The starting design was an 89-residue minibinder that lay against its target, a bacterial DUF2795 domain-containing protein, using its first two helices and the loop between them. All structures and binding outcomes described here were computed, and none was measured experimentally.

Target sequence: MSDELLDQAMLFEVVENQLADNYPKQVTETLMRLRMTGHSREEAIELIACALAPEMIDVIEHQQSFNLDRYAGHLAQLPETPWLTDEE

Starting design: MSEELIEKLEYYAKFIESIKSEVLLRSLIKIFSRRIRKAAKELGIPISDFFDEDFSDSDFSEEELKEILFIFVAIYLLLLEIRKRRRKQ

Computed backbone of the complex, before any changes:
Amino acid sequence: MSDELLDQAMLFEVVENQLADNYPKQVTETLMRLRMTGHSREEAIELIACALAPEMIDVIEHQQSFNLDRYAGHLAQLPETPWLTDEE
Amino acid sequence: MSEELIEKLEYYAKFIESIKSEVLLRSLIKIFSRRIRKAAKELGIPISDFFDEDFSDSDFSEEELKEILFIFVAIYLLLLEIRKRRRKQ
């Protein structure tokens, strides 16, 4: 059963689950990179959630499958925010 | 306003109210700003330069950021409703 109600706690839980599962691997890689460049774990989770949120919103609004490739591409850009690129 | 639109507004109101991360609030404002500009351009609807402003860099409080975000979400959903109705003429 999909959870129609999205909130911040759910976003962070999804990120934590991705880290626990090491999938997609880009999430763990991004967390490690952000930590190495001076972000706390909490800040890194917040930044990863910024990349995750629009992808989950797209799934909910368009009833599409999750766009893993776009998510991974946005993760690679952090801490630069992915919403600044118009080519997507 | 259709029941579906009202339900979406209520959904986003609850989502926005749940957010405590200023980083996430500012990110979402930018995301919906882009969505508004893209939808308006597709529909040929002129919009104010207001949506070209980078509100995420301002000194707004958490509560003010939530208010801005909800307004942007509401505008975006209305643009989608207009697009939907044009496609089903």

On binder helix 1, Y11 rested against target L5, L6 and I60, F15 against target L6, D7 and L11, and Y12 hydrogen-bonded to target E61. Binder S18, K20 and S21 made hydrogen bonds with target Q8, and S21 also bonded to target E46. Along helix 2, binder L24, S27, I31 and F32 covered a largely nonpolar surface formed by target C50, P54, I57 and W83. Binder R34 met target W83, and binder R35 formed salt bridges with target D58 and E61.

R34K, in helix 2, was predicted to improve binding. The arginine had leaned on target W83 and hydrogen-bonded to its backbone. Lysine kept only the hydrogen bond, while binder K30 gained contact with target L84. The slimmer side chain may have let this part of the target settle closer to the helix. The mutation was carried forward.

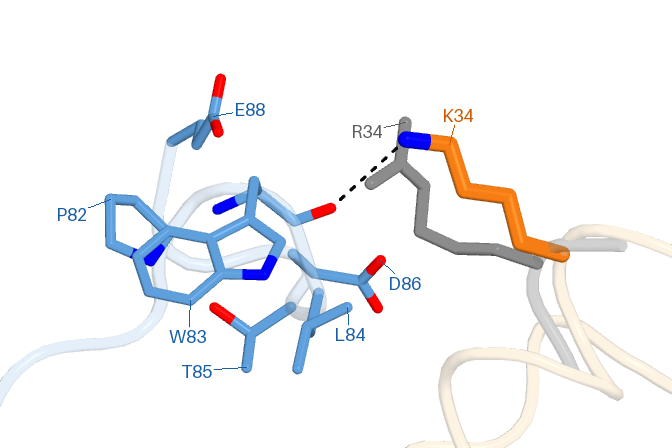
R34K beside target W83, L84 and T85, with the old side chain in gray, the new one in orange and target residues in blue. In every panel, a dashed line is a polar contact in that particular model; only those that persist from model to model count as bonds in the text.

Combining S21T in the loop with R35H in helix 2 was computed to be strongly unfavorable. Binder S21 had bonded to target Q8 and E46, and R35 to target D58 and E61, but the variant could not be placed reliably on the target. Histidine is shorter than arginine and mostly uncharged, so it is a poor substitute in salt bridges, and threonine's extra methyl group could crowd the loop. Either could have been responsible, and neither was kept.

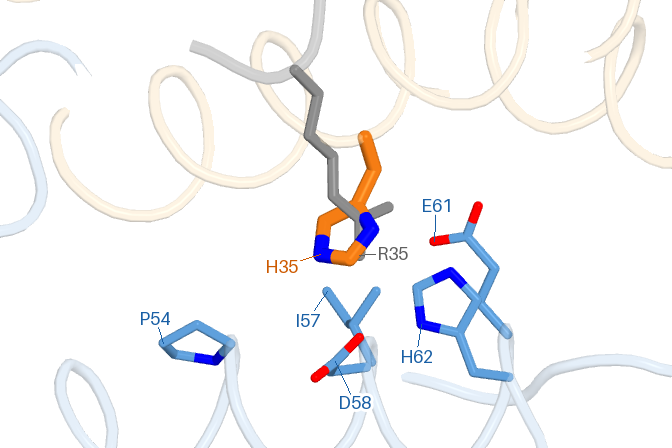
R35H with target P54, I57, D58, E61 and H62.

S18T, at the end of helix 1, left predicted binding essentially unchanged. Like serine, threonine lay against target D7 and hydrogen-bonded to the backbone of target Q8. Its added methyl group found no new partner, and serine was retained.

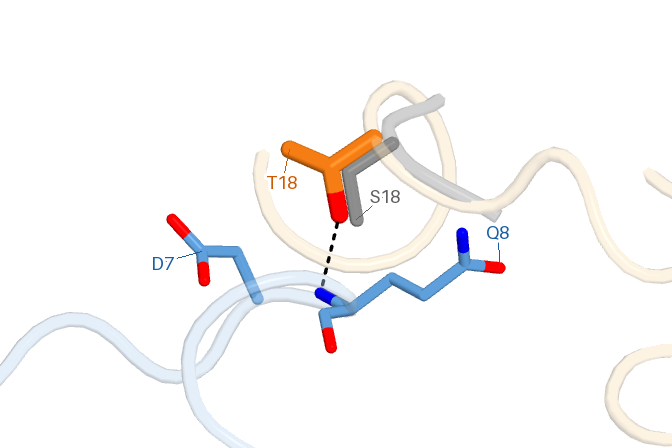
S18T next to target D7 and Q8.

The predicted effect of F15M in helix 1 together with I19Y in the loop was strongly negative. Methionine touched target L5 and L6, giving up the phenylalanine's contacts with target D7 and L11. Binder I19 had only grazed target Q8, whereas tyrosine lay against target D7 and Q8 and bonded to the backbone of L6. The binder also shifted, and its Y11 no longer rested on target L6. The new contacts apparently did not make up for the rearrangement, although the cost could not be assigned to either mutation. Both were dropped.

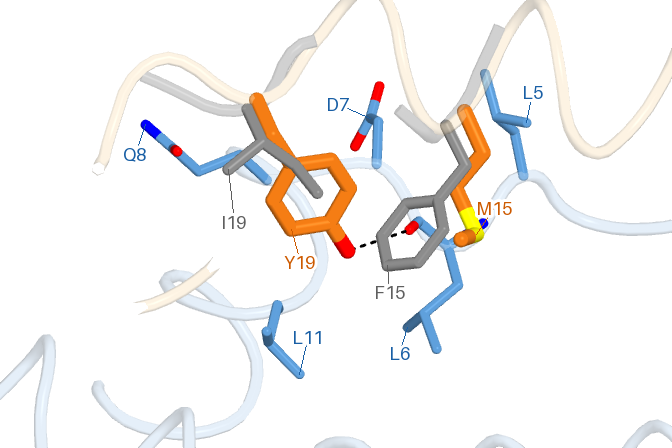
F15M and I19Y among target L5, L6, D7, Q8 and L11.

A variant with I19V in the loop and K30R in helix 2 was expected neither to help nor to hurt. Valine stayed at the fringe of target Q8, as isoleucine had, and arginine kept the lysine's contact with target L84 but lost T85. Binder Y11, L24 and R35 picked up contacts with target I60, Q8 and I57, respectively. These additions brought no net predicted benefit, and the pair was not adopted.

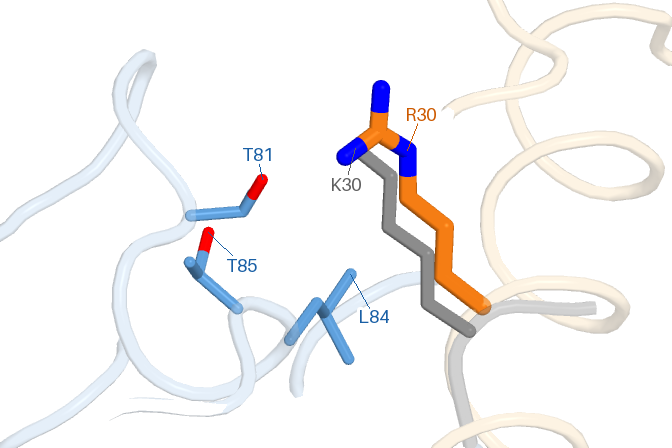
K30R near target T81, L84 and T85.

V23I, early in helix 2, was computed to be neutral. Valine had been just within reach of target E46, L47 and C50, and the longer isoleucine made firmer contact with E46. An extra nonpolar carbon against a charged residue probably offered little, and valine stayed.

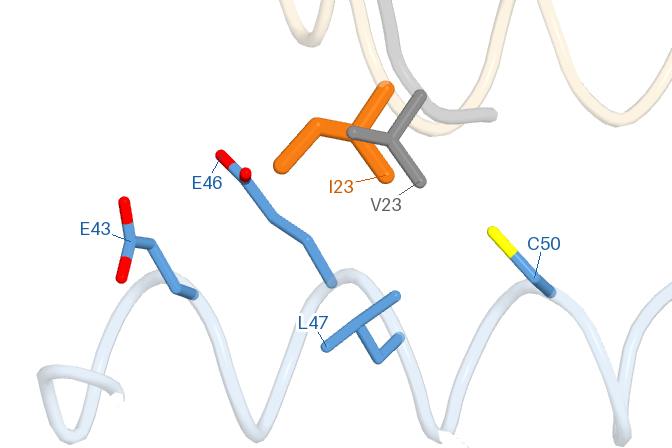
V23I with target E43, E46, L47 and C50.

F15W in helix 1, paired with R35H in helix 2, was predicted to impair binding severely. No dependable arrangement of the complex emerged. Tryptophan may have been too bulky for the phenylalanine's place among target L6, D7 and L11, and histidine was unlikely to reproduce the arginine's pairing with target D58 and E61. Because R35H again came with another mutation, its own effect remained unknown. The variant was discarded.

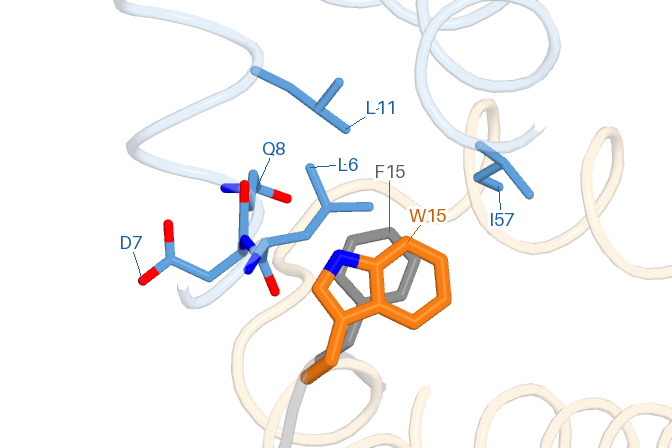
F15W, overlaid on the earlier design's pose, with target L6, D7, Q8, L11 and I57.

Y12F, in helix 1, had no appreciable predicted effect. Removing the hydroxyl replaced a hydrogen bond to target E61 with simple contact. Binder R35 also lost its salt bridge to E61, while binder K34 gained contact with target T85. Tolerance of both losses suggested that polar bonds to E61 contributed little. Tyrosine was left in place.

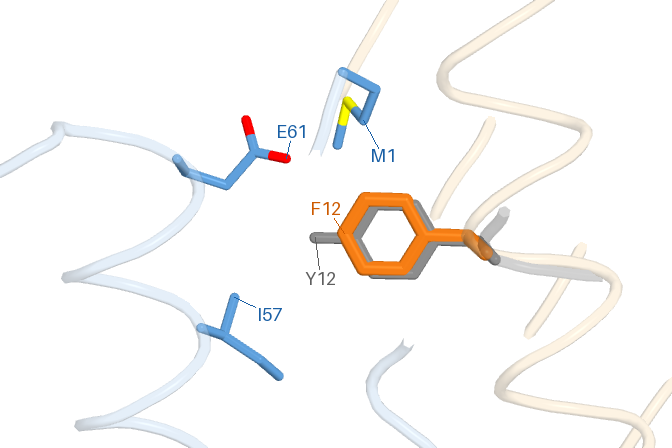
Y12F near target M1, I57 and E61.

With K41R, farther along helix 2, predicted binding was about level with the best design so far. Lysine had had no consistent partner, whereas arginine formed a salt bridge with target E87. Meanwhile, binder Y11 ceased to rest on target L6. That loss may have offset the gain, or a salt bridge so near the target's chain end may have been worth little. The mutation was not kept.

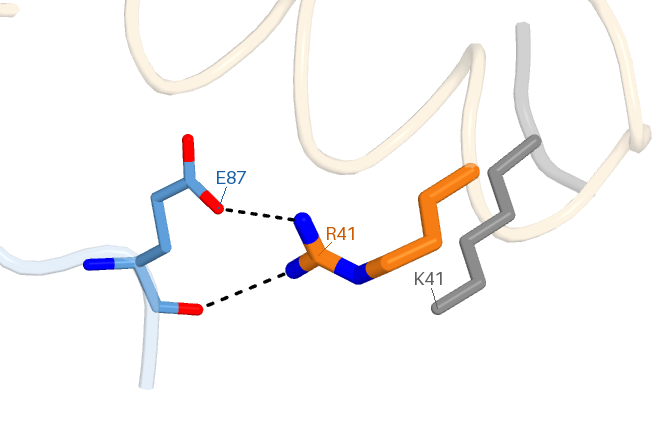
K41R and target E87.

The loop mutation K20D was computed to be neither favorable nor unfavorable. Aspartate preserved the backbone hydrogen bond to target Q8 and added a further bond to that residue, and binder Y11 gained contact with target I60. Since even a charge reversal made little difference, this position probably acted mainly through its backbone. Lysine was retained.

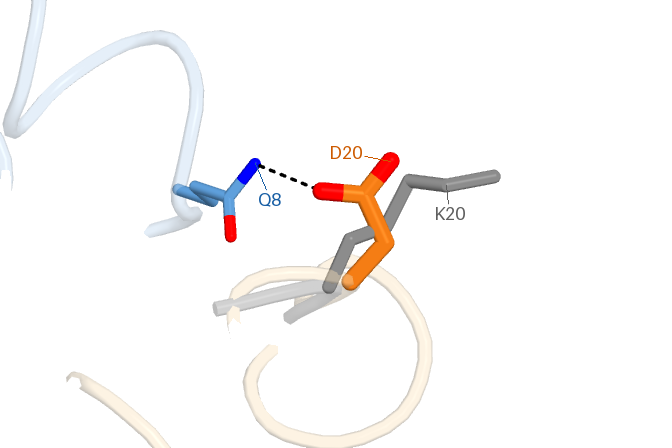
K20D beside target Q8.

F15R, made alone in helix 1, was expected to hurt binding greatly. Phenylalanine had sat against target L6, D7 and L11, and with arginine there the binder had no well-defined position on the target. Although arginine could in principle pair with D7, its charged tip was probably a poor match for the neighboring leucines. It was rejected.

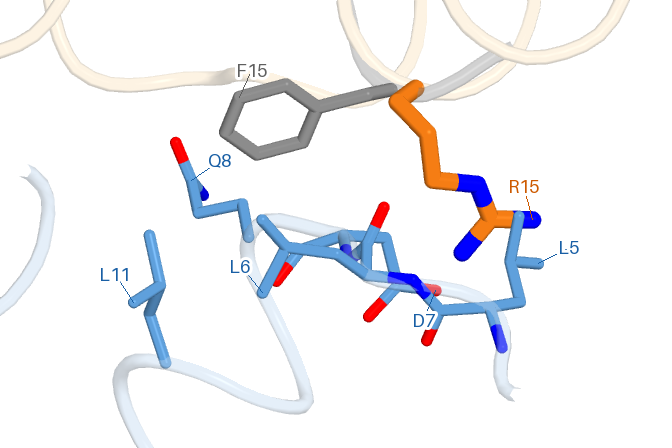
F15R, superimposed on the earlier design's pose, with target L5, L6, D7, Q8 and L11.

For F15L, the predicted effect was strongly negative as well. Again no trustworthy complex was obtained, so the leucine's contacts could not be described. Leucine is nonpolar, but smaller than phenylalanine and branched rather than flat. The site at target L6 and L11 therefore seemed to need the size and shape of the ring as well as its hydrophobicity, and binder F15 was kept.

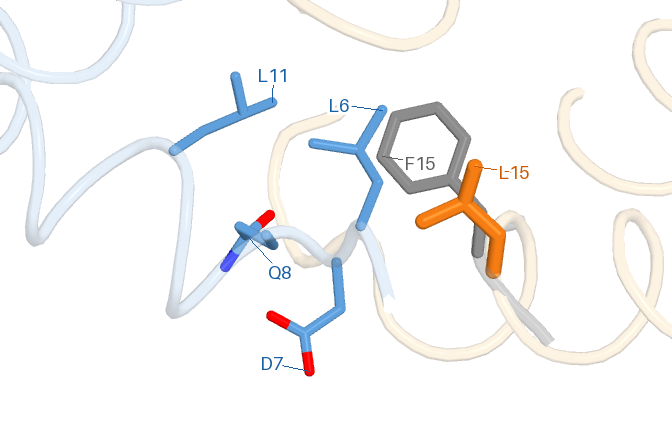
F15L, laid onto the earlier design's pose, with target L6, D7, Q8 and L11.

Together, I19L in the loop and I31F in helix 2 were computed to be favorable. Leucine settled against target Q8, which isoleucine had only brushed. Binder I31 had by then been touching target P54 and L84, and phenylalanine kept both while extending to target I57. Binder Y11, L24 and K34 also gained contacts with target I60, A49 and L84, respectively. The larger ring plausibly covered the nonpolar surface more fully, and leucine's different branching may have suited the loop, but their contributions were not separated. Both joined R34K in the best design so far.

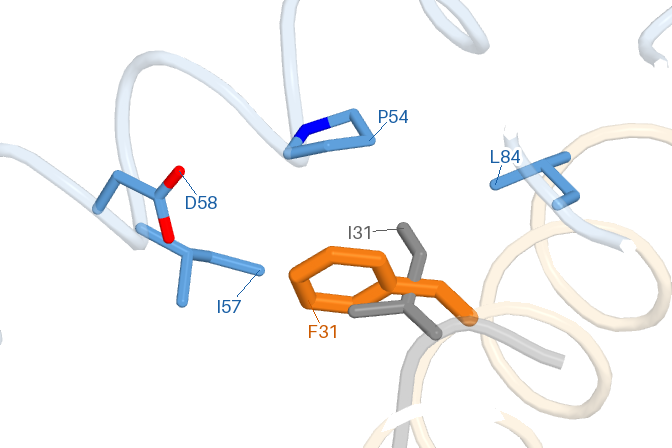
I31F among target P54, I57, D58 and L84.

S18T, repeated on this new background, again made no real difference to predicted binding. Threonine reproduced the serine's contact with target D7 and its hydrogen bond to the backbone of target Q8. Either small hydroxyl side chain appeared adequate, and serine remained.

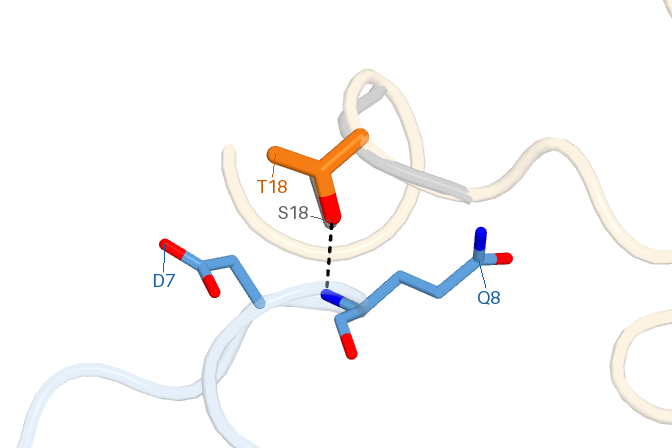
S18T alongside target D7 and Q8.

S18D in helix 1 with F32M in helix 2 was predicted to impair binding sharply. Binder S18 had engaged target D7 and Q8, and F32 had rested on target I57, but the variant found no convincing placement. Aspartate would put a negative charge beside D7, while methionine would trade a rigid ring for a flexible chain. Either or both could explain the result, and both were set aside.

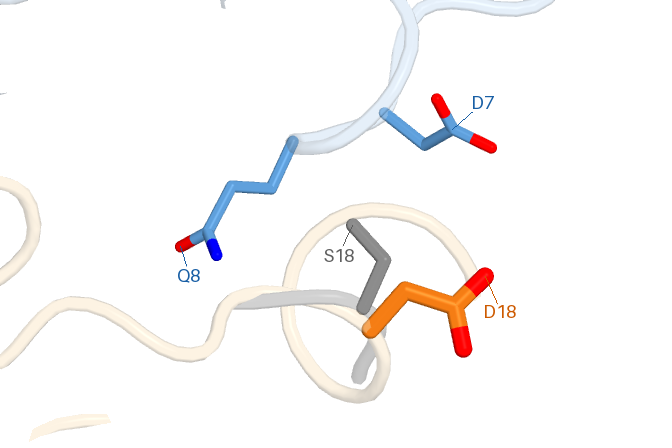
S18D, overlaid on the earlier design's pose, with target D7 and Q8.

L24Y, in helix 2, was computed to be highly unfavorable. Leucine had fitted against target A49 and C50, whereas the tyrosine variant could not be positioned with confidence. Such small target residues allow a helix to approach closely, and there was probably too little room for a long ring with a polar tip. Leucine was kept.

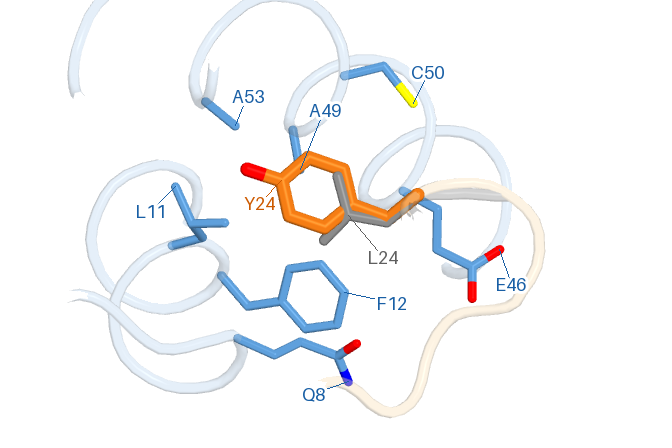
L24Y, superimposed on the earlier design's pose, with target Q8, L11, F12, A49, C50 and A53.

V23I, tried again on the best design so far, was expected to leave binding much as it was. Valine now touched target E46 on its own, and isoleucine added target L47. As before, the longer reach gave no clear predicted advantage, and the mutation was not adopted.

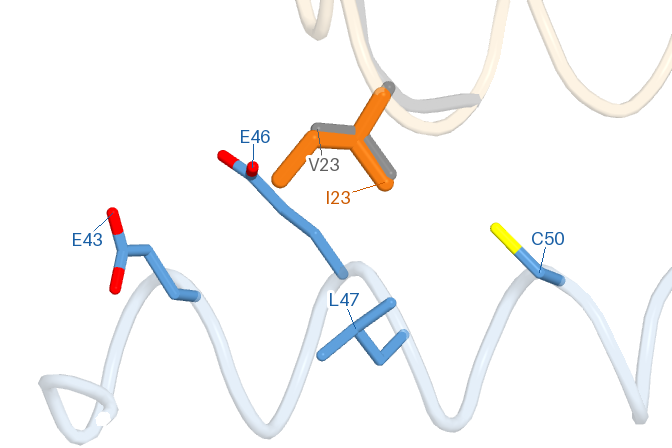
V23I near target E43, E46, L47 and C50.

The best design overall carried I19L, I31F and R34K. It was predicted to bind far better than the starting design, and its interface was modelled with confidence.

Final design: MSEELIEKLEYYAKFIESLKSEVLLRSLIKFFSKRIRKAAKELGIPISDFFDEDFSDSDFSEEELKEILFIFVAIYLLLLEIRKRRRKQ

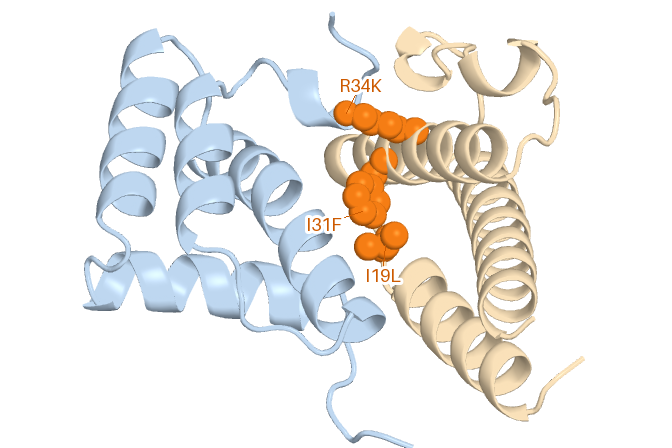
The whole final complex, with the target in pale blue, the binder in pale orange and the side chains changed by I19L, I31F and R34K as orange spheres.

Overall, the predictions favored a binder that fitted closely to two nonpolar areas of this target. At target L5, L6 and L11, that meant binder Y11 and a phenylalanine at position 15. Along target A49, C50, P54 and I57, it meant leucine at binder position 24 and phenylalanines at 31 and 32, although F31 was tested only together with L19, and F32 was never changed alone. Between these areas, the favored design held target Q8 and E46 with a small hydroxyl side chain at binder position 18, leucine at 19, the backbone at 20 and serine at 21. Lysine was preferred to arginine at binder position 34, beside the backbone of target W83 and T85, while binder R35 and R37 paired with target D58 and D86.

The predictions argued most directly against leucine or arginine at binder position 15 and tyrosine at 24. Methionine or tryptophan at 15, aspartate at 18, tyrosine at 19, threonine at 21, methionine at 32 and histidine at 35 appeared only in unfavorable pairs, so each was suspect without being individually implicated. The substitutions tried at binder positions 12, 20, 23, 30 and 41 were tolerated but brought no predicted gain, even when they added a hydrogen bond or a salt bridge.